Engineer: The target is an (S)-ureidoglycine aminohydrolase cupin domain-containing protein from Gammaproteobacteria, and the binder is an 83-residue minibinder.

Target sequence: MTGQTFKVLPETCLQPVPSRLIPKSSFTSDRSNELTSSFFDAEDGSVNAGIWECPPCKMHIPSYPVNEMMTIIAGRLIITNSEGNQESFGPGEVLFVSKGSEMTWQITEHLRKYYMTAN

Starting binder: SPYHFDADAIRAMNVEQLEAAREETIEDLRALHRRLRAVEEAMAADEGGEDAEELEERRQYLLIRIGVTRRKLQVIRFVLASL

Modelled complex:
Amino acid sequence: MTGQTFKVLPETCLQPVPSRLIPKSSFTSDRSNELTSSFFDAEDGSVNAGIWECPPCKMHIPSYPVNEMMTIIAGRLIITNSEGNQESFGPGEVLFVSKGSEMTWQITEHLRKYYMTAN
Amino acid sequence: SPYHFDADAIRAMNVEQLEAAREETIEDLRALHRRLRAVEEAMAADEGGEDAEELEERRQYLLIRIGVTRRKLQVIRFVLASL
Repeated sequence: MTGQTFKVLPETCLQPVPSRLIPKSSFTSDRSNELTSSFFDAEDGSVNAGIWECPPCKMHIPSYPVNEMMTIIAGRLIITNSEGNQESFGPGEVLFVSKGSEMTWQITEHLRKYYMTAN
Repeated sequence: SPYHFDADAIRAMNVEQLEAAREETIEDLRALHRRLRAVEEAMAADEGGEDAEELEERRQYLLIRIGVTRRKLQVIRFVLASL
């Protein structure tokens, strides 16, 4: 793993490519173009960072697969936990999801976010 | 294609298949990073720049392959976590 420092800006995101994390049936719009642009990947996939974007969708996640810090650039994310408590996140807001968390993940406005995940 | 993976095929796997795919994909990722380090070392040793275009093409290819392999691993983990 080679260490480096770089400035990350939403408009300078490089090589947006399909990420395919969201099943097609979970999209709640005509669009399903889910994209990611990575700026760091550990050699064993244990840590990843980049920008992710996704059209409106809704899905249940029984057990979140990673620890993840997210900073919302644009759009709106609504998370409902297993107890029914709901939180909404918009531009400029930061959230953390721990591995194993059960939630309903809902994007209501095309989302762009910085992410950092740790397995 | 070296630029794609079949997410639907992964979603169709059972737990045993997914666990095997996860381990294989982690090793693929490690191997790609070893190749990338070798190219970067060759670029550093190429003081005259005679191979610069060729080495940069190899580097870009490996970065793309790493990205695809990483995204495949993330899908595998997400599908496993959903079972």

How does the starting design sit?

Analyst: The structures and outcomes here are all computed predictions, untested by experiment. The binder's third helix lays R70, R71, V75, R77, F78 and A81 across the target's strands and loops. From the second helix, L29, H33 and R37 meet the acidic target loop around E43. Nearer the binder's N-terminus, F5, A7 and R11 meet the target loop around R20.

Engineer: What happens with F5V in the binder's opening loop and R77F in its third helix?

Analyst: That candidate ranks worse than the start. Binder F5 packs against target R20, which valine hardly reaches. Phenylalanine at 77 still touches target N119 but cannot make arginine's hydrogen bond to the G45 backbone. Either loss could matter, and neither substitution is kept.

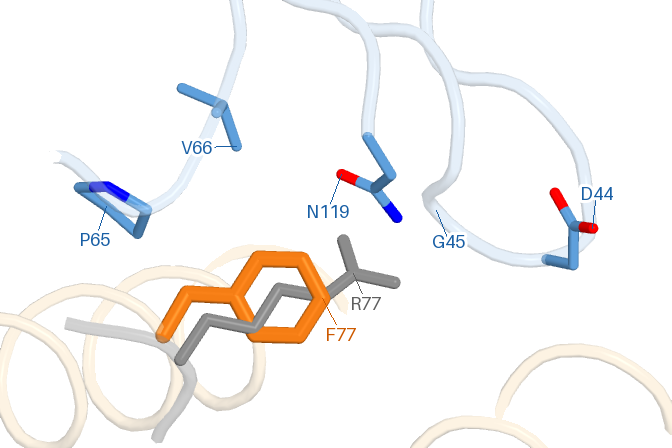
R77F near target G45 and N119, with the old side chain gray, the new one orange and target residues blue. Only one of the repeated predictions is pictured each time, with dashes for its possible hydrogen bonds; a bond that most other predictions lack is treated as absent in the text.

Engineer: What about R11W, in the first helix?

Analyst: Predicted affinity is lower, so R11 stays. The arginine hydrogen-bonds to the backbone of target R20 and L21 and rests against P23, while tryptophan has no reliably modelled position. That stretch of backbone probably suits a flexible side chain with several hydrogen-bond donors.

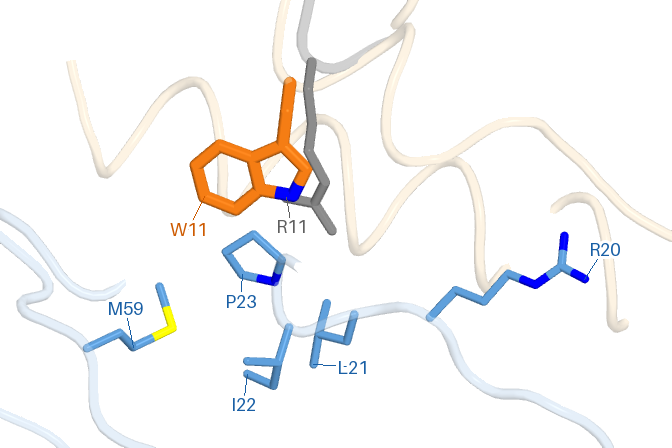
R11W beside target R20, L21 and P23.

Engineer: And R11Y together with R70K, in the third helix?

Analyst: The pair ranks far worse and is dropped. Binder R70 normally lies against target N48 and forms a salt bridge with D41, while R11 holds the target's loop backbone. Neither replacement can be placed with confidence. Disturbing two polar attachments may explain the large decline, but their shares cannot be separated.

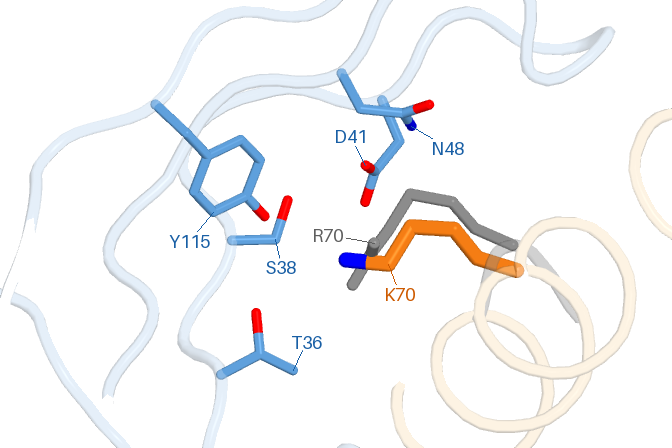
R70K with target T36, D41 and N48.

Engineer: How do H33V in the second helix and S82L at the end of the third fare?

Analyst: They are expected to reduce affinity, so the start remains the best design so far. Valine keeps histidine's contact with target E43. Leucine reaches target P23 and I61, where serine only grazes P62, but binder R77 loses its packing against target N119. Added hydrophobic contact does not guarantee a better candidate.

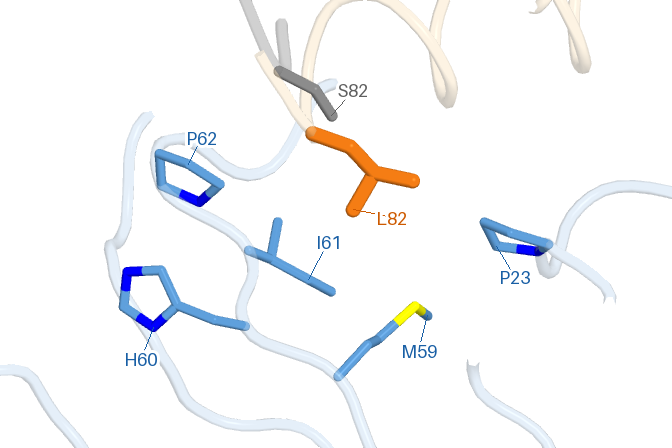
S82L among target P23, I61 and P62.

Engineer: What does H4D in the opening loop do alongside S82A?

Analyst: This candidate ranks far better and becomes the best design so far. Binder H4 has no steady partner, whereas aspartate forms a salt bridge with target R20. Alanine settles against target P62, and binder F78 trades target M59 for Y64. Both charge pairing and a small, helix-favoring side chain plausibly help, though neither can be credited alone.

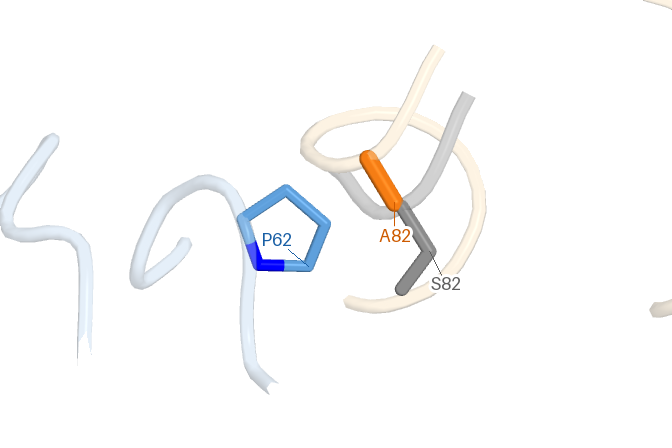
S82A next to target P62.

Engineer: From there, what about R70K with A81T, both in the third helix?

Analyst: Predicted affinity falls, and both are set aside. Lysine retains arginine's salt bridge to target D41 and its contact with N48. Threonine keeps alanine's packing on target S63 and P65 and adds a hydrogen bond to the S63 backbone. Binder F78 shifts from target Y64 back to M59, but the contacts do not clearly explain the decline.

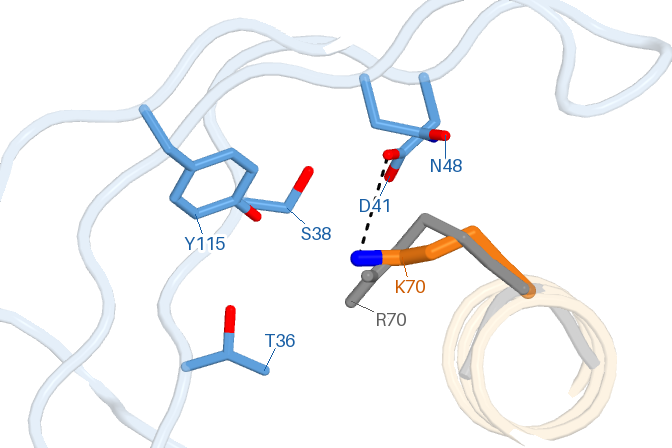
R70K facing target S38, D41 and N48.

Engineer: And L29N in the second helix, paired with R77I?

Analyst: Predicted affinity is far lower, so neither carries forward. Asparagine exchanges leucine's packing on target E43 and D44 for a hydrogen bond to the E43 backbone. Isoleucine touches target P65 but gives up arginine's hydrogen bonds to G45 and N119. Binder R11, F78 and A81 also lose contacts, suggesting a disturbance that spreads across the interface.

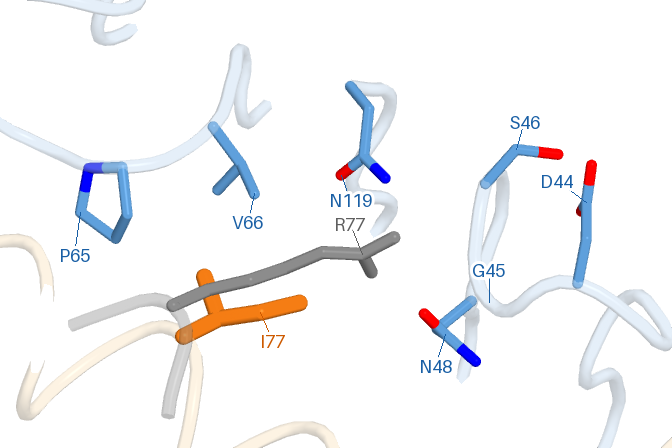
R77I near target G45, P65 and N119.

Engineer: What comes of R30L in the second helix and Q74M in the third?

Analyst: Together they are expected to enhance affinity, and both join the best design so far. Binder R30 only brushes target E43 and D44, while leucine packs against them. Binder Q74 scarcely meets target L21, while methionine reaches V66 and T117. Closer nonpolar packing at either site may be responsible, since even acidic residues offer carbon atoms to rest against.

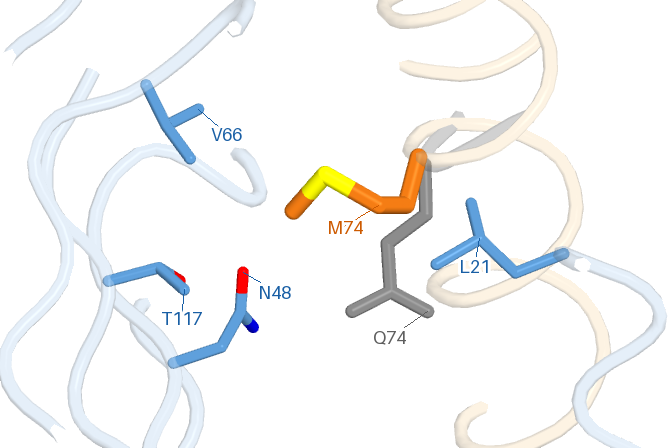
Q74M with target L21, V66 and T117.

Engineer: How does L63Y, earlier in the third helix, compare?

Analyst: It ranks about the same, and leucine stays. Binder L63 touches target L14, whereas tyrosine finds no lasting contact. That bit of packing seems to contribute little.

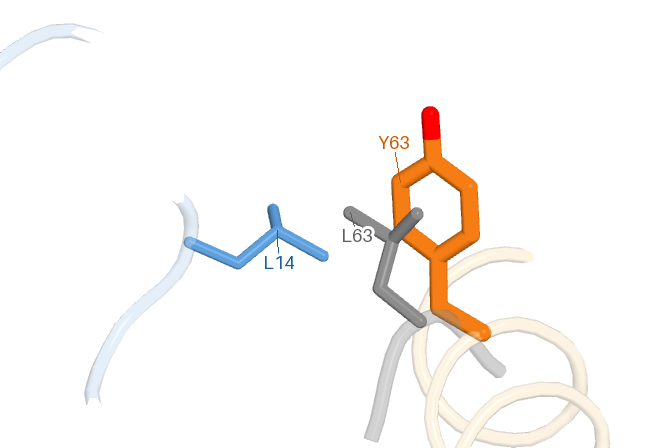
L63Y beside target L14.

Engineer: What about A81W?

Analyst: It ranks worse and is not kept. Tryptophan preserves alanine's contacts with target S63 and P65 and extends to K99. However, binder F78 loses target I61, and binder F5 loses target R20. The large ring may prevent the helix from seating as closely.

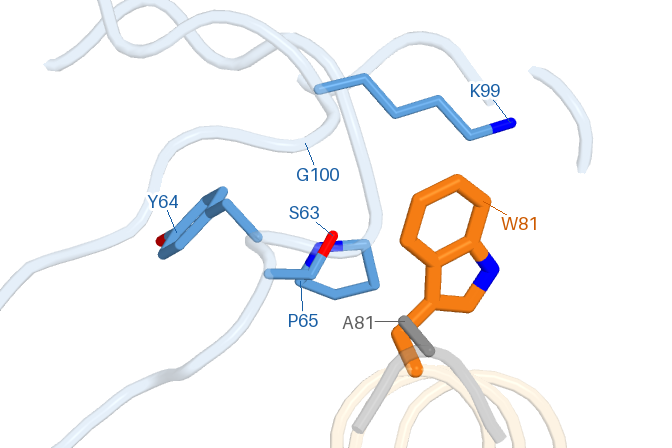
A81W against target S63, P65 and K99.

Engineer: And R71N, midway along the third helix?

Analyst: Predicted affinity is higher, making this the best design so far. Arginine lies against target S19 and T36 and hydrogen-bonds to S19. Asparagine keeps that packing and hydrogen-bonds to T36 and the P18 backbone. Binder R70 also gains a hydrogen bond to target T36, and binder F5 reaches target S19. A short amide appears to fit these polar groups while leaving room for its neighbors.

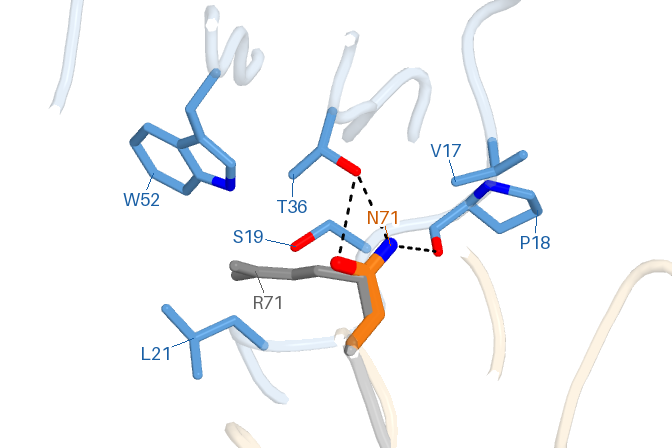
R71N among target P18, S19 and T36.

Engineer: What happens when F5V is combined with A81I?

Analyst: The combination is expected to reduce affinity and is dropped. Valine keeps phenylalanine's contact with target R20 but loses S19. Isoleucine adds target P62 to alanine's contacts, while binder A82 loses that same proline. Crowding at the helix end, reduced loop packing or both could be the cause.

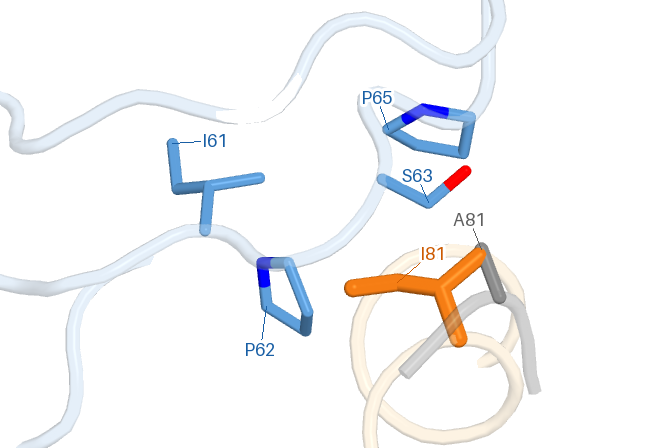
A81I near target P62, S63 and P65.

Engineer: How about N71V?

Analyst: Valine ranks worse, so asparagine remains. It still touches target S19, but its side chain cannot hydrogen-bond to P18 or T36, and the bond from binder R70 to target T36 disappears too. Since valine and asparagine are similar in size, shortness alone seems insufficient here, and polarity probably matters.

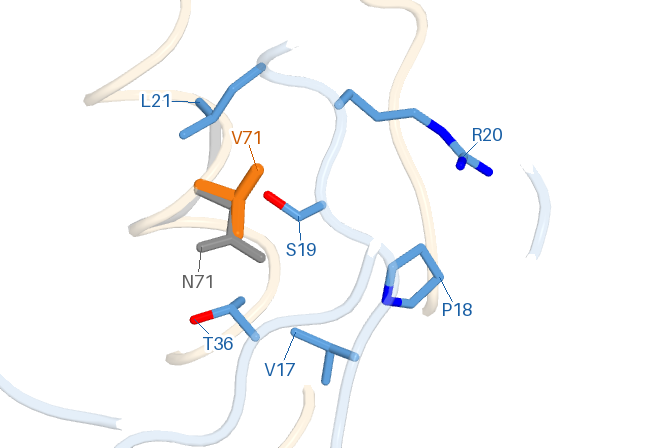
N71V with target P18, S19 and T36.

Engineer: What do the neighboring substitutions R77S and F78V do?

Analyst: They lower predicted affinity, and neither is retained. Serine loses arginine's hydrogen bonds to target G45 and N119 and hardly reaches P65. Binder F78 spans target L21, I61, Y64 and P65, of which valine keeps only P65. Both replacements look too short for this surface, although their separate costs are unknown.

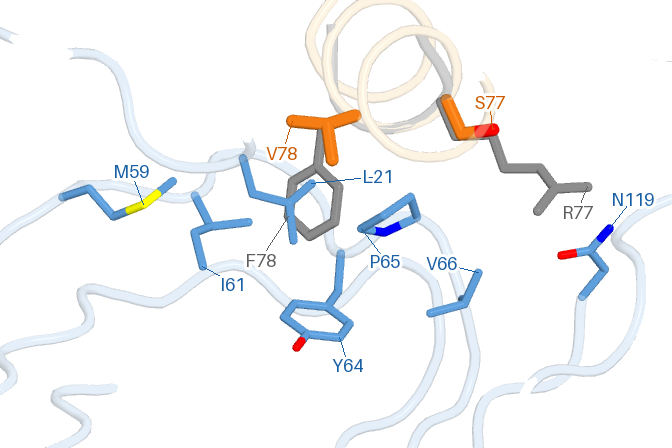
R77S and F78V near target L21, I61, Y64, P65 and N119.

Engineer: And D4Y with A81S?

Analyst: Predicted affinity is essentially unchanged, so the best design so far stands. Tyrosine gives up aspartate's salt bridge with target R20, while binder Y3 picks up target V17 and P18. Serine keeps alanine's packing and adds hydrogen bonds to target S63. Gains may offset losses, or both substitutions may matter little.

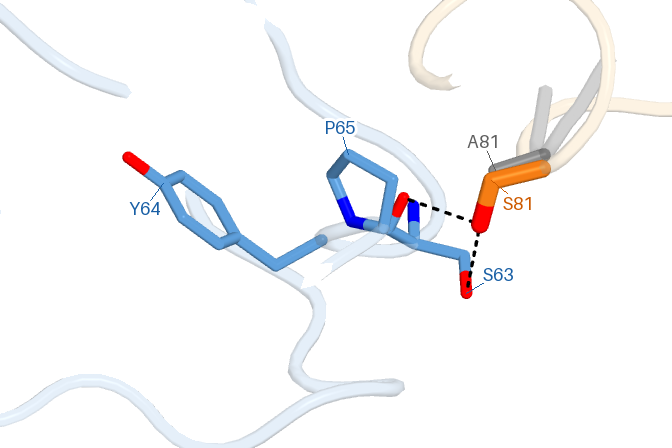
A81S beside target S63, Y64 and P65.

Engineer: What about M74L and V75W, side by side in the third helix?

Analyst: That candidate ranks far worse and is discarded. Leucine leaves methionine's partner, target V66, for L21, which position 75 touches as either valine or tryptophan. Binder D4, F5 and R11 each lose a contact along the target loop from P18 to R20. Extra bulk around target L21 may disturb that loop, but neither substitution is isolated.

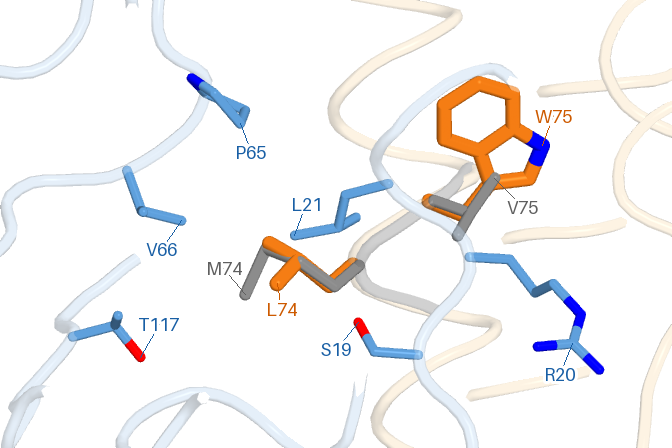
M74L and V75W with target R20, L21 and V66.

Engineer: How does R37Y, in the second helix, fare?

Analyst: Its ranking is about level, and arginine is kept. The salt bridge from binder R37 to target E43 vanishes, and tyrosine makes no consistent contact in its place. The bridge therefore seems dispensable, as charge pairs exposed to water often are.

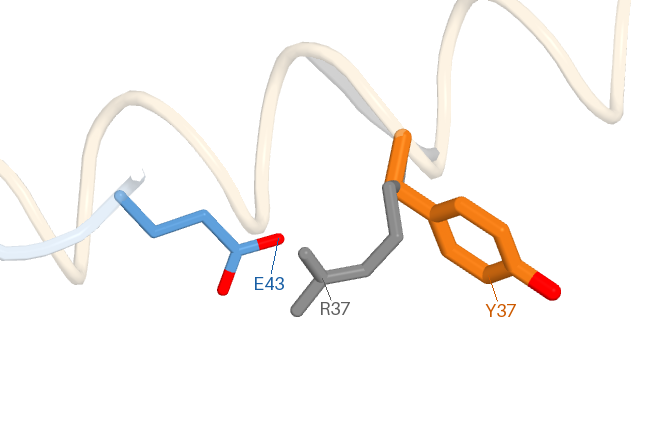
R37Y near target E43.

Engineer: Which design is best overall?

Analyst: The one carrying H4D, R30L, R71N, Q74M and S82A. It ranks far better than the start, and its interface is predicted with confidence.

Final binder: SPYDFDADAIRAMNVEQLEAAREETIEDLLALHRRLRAVEEAMAADEGGEDAEELEERRQYLLIRIGVTRNKLMVIRFVLAAL

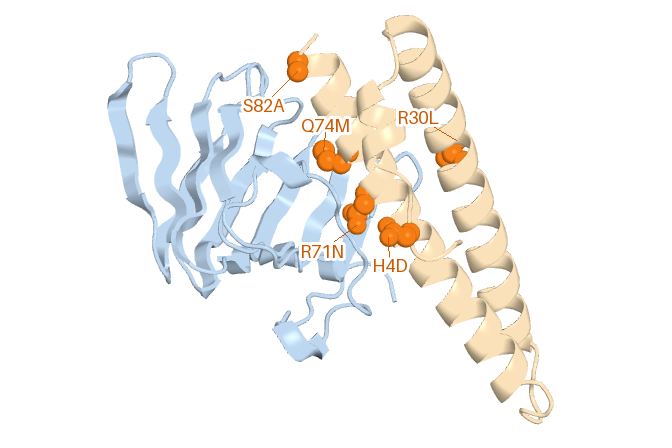
The whole final complex, with the target pale blue, the binder pale orange and side chains that differ from the start as orange spheres.

Engineer: What does this target want from a binder?

Analyst: The predictions favor a closely seated third helix that mixes polar and hydrophobic side chains. Single substitutions give the clearest support for asparagine at binder position 71, bonding to target P18 and T36, and for avoiding great bulk at 81, where alanine fits and serine appears tolerated. On the first helix, they support arginine at 11 against the backbone of target R20 and L21.

Paired substitutions suggest the rest with less certainty. They favor binder R70 by target D41, binder R77 by target G45 and N119, and an aromatic ring at 78 over the target's I61 patch. Flexible methionine at binder position 74, compact valine at 75, alanine at 82 and leucine at 30 complete the packing. Aspartate at 4 complements target R20, though it may be replaceable, and binder positions 37 and 63 each tolerate tyrosine.

The predictions disfavor aromatic replacements at binder position 11, removal of hydrogen bonding at 71 or 77, and candidates with bulky residues at 75, 81 or 82. A new local contact tends not to pay when established contacts elsewhere are lost with it.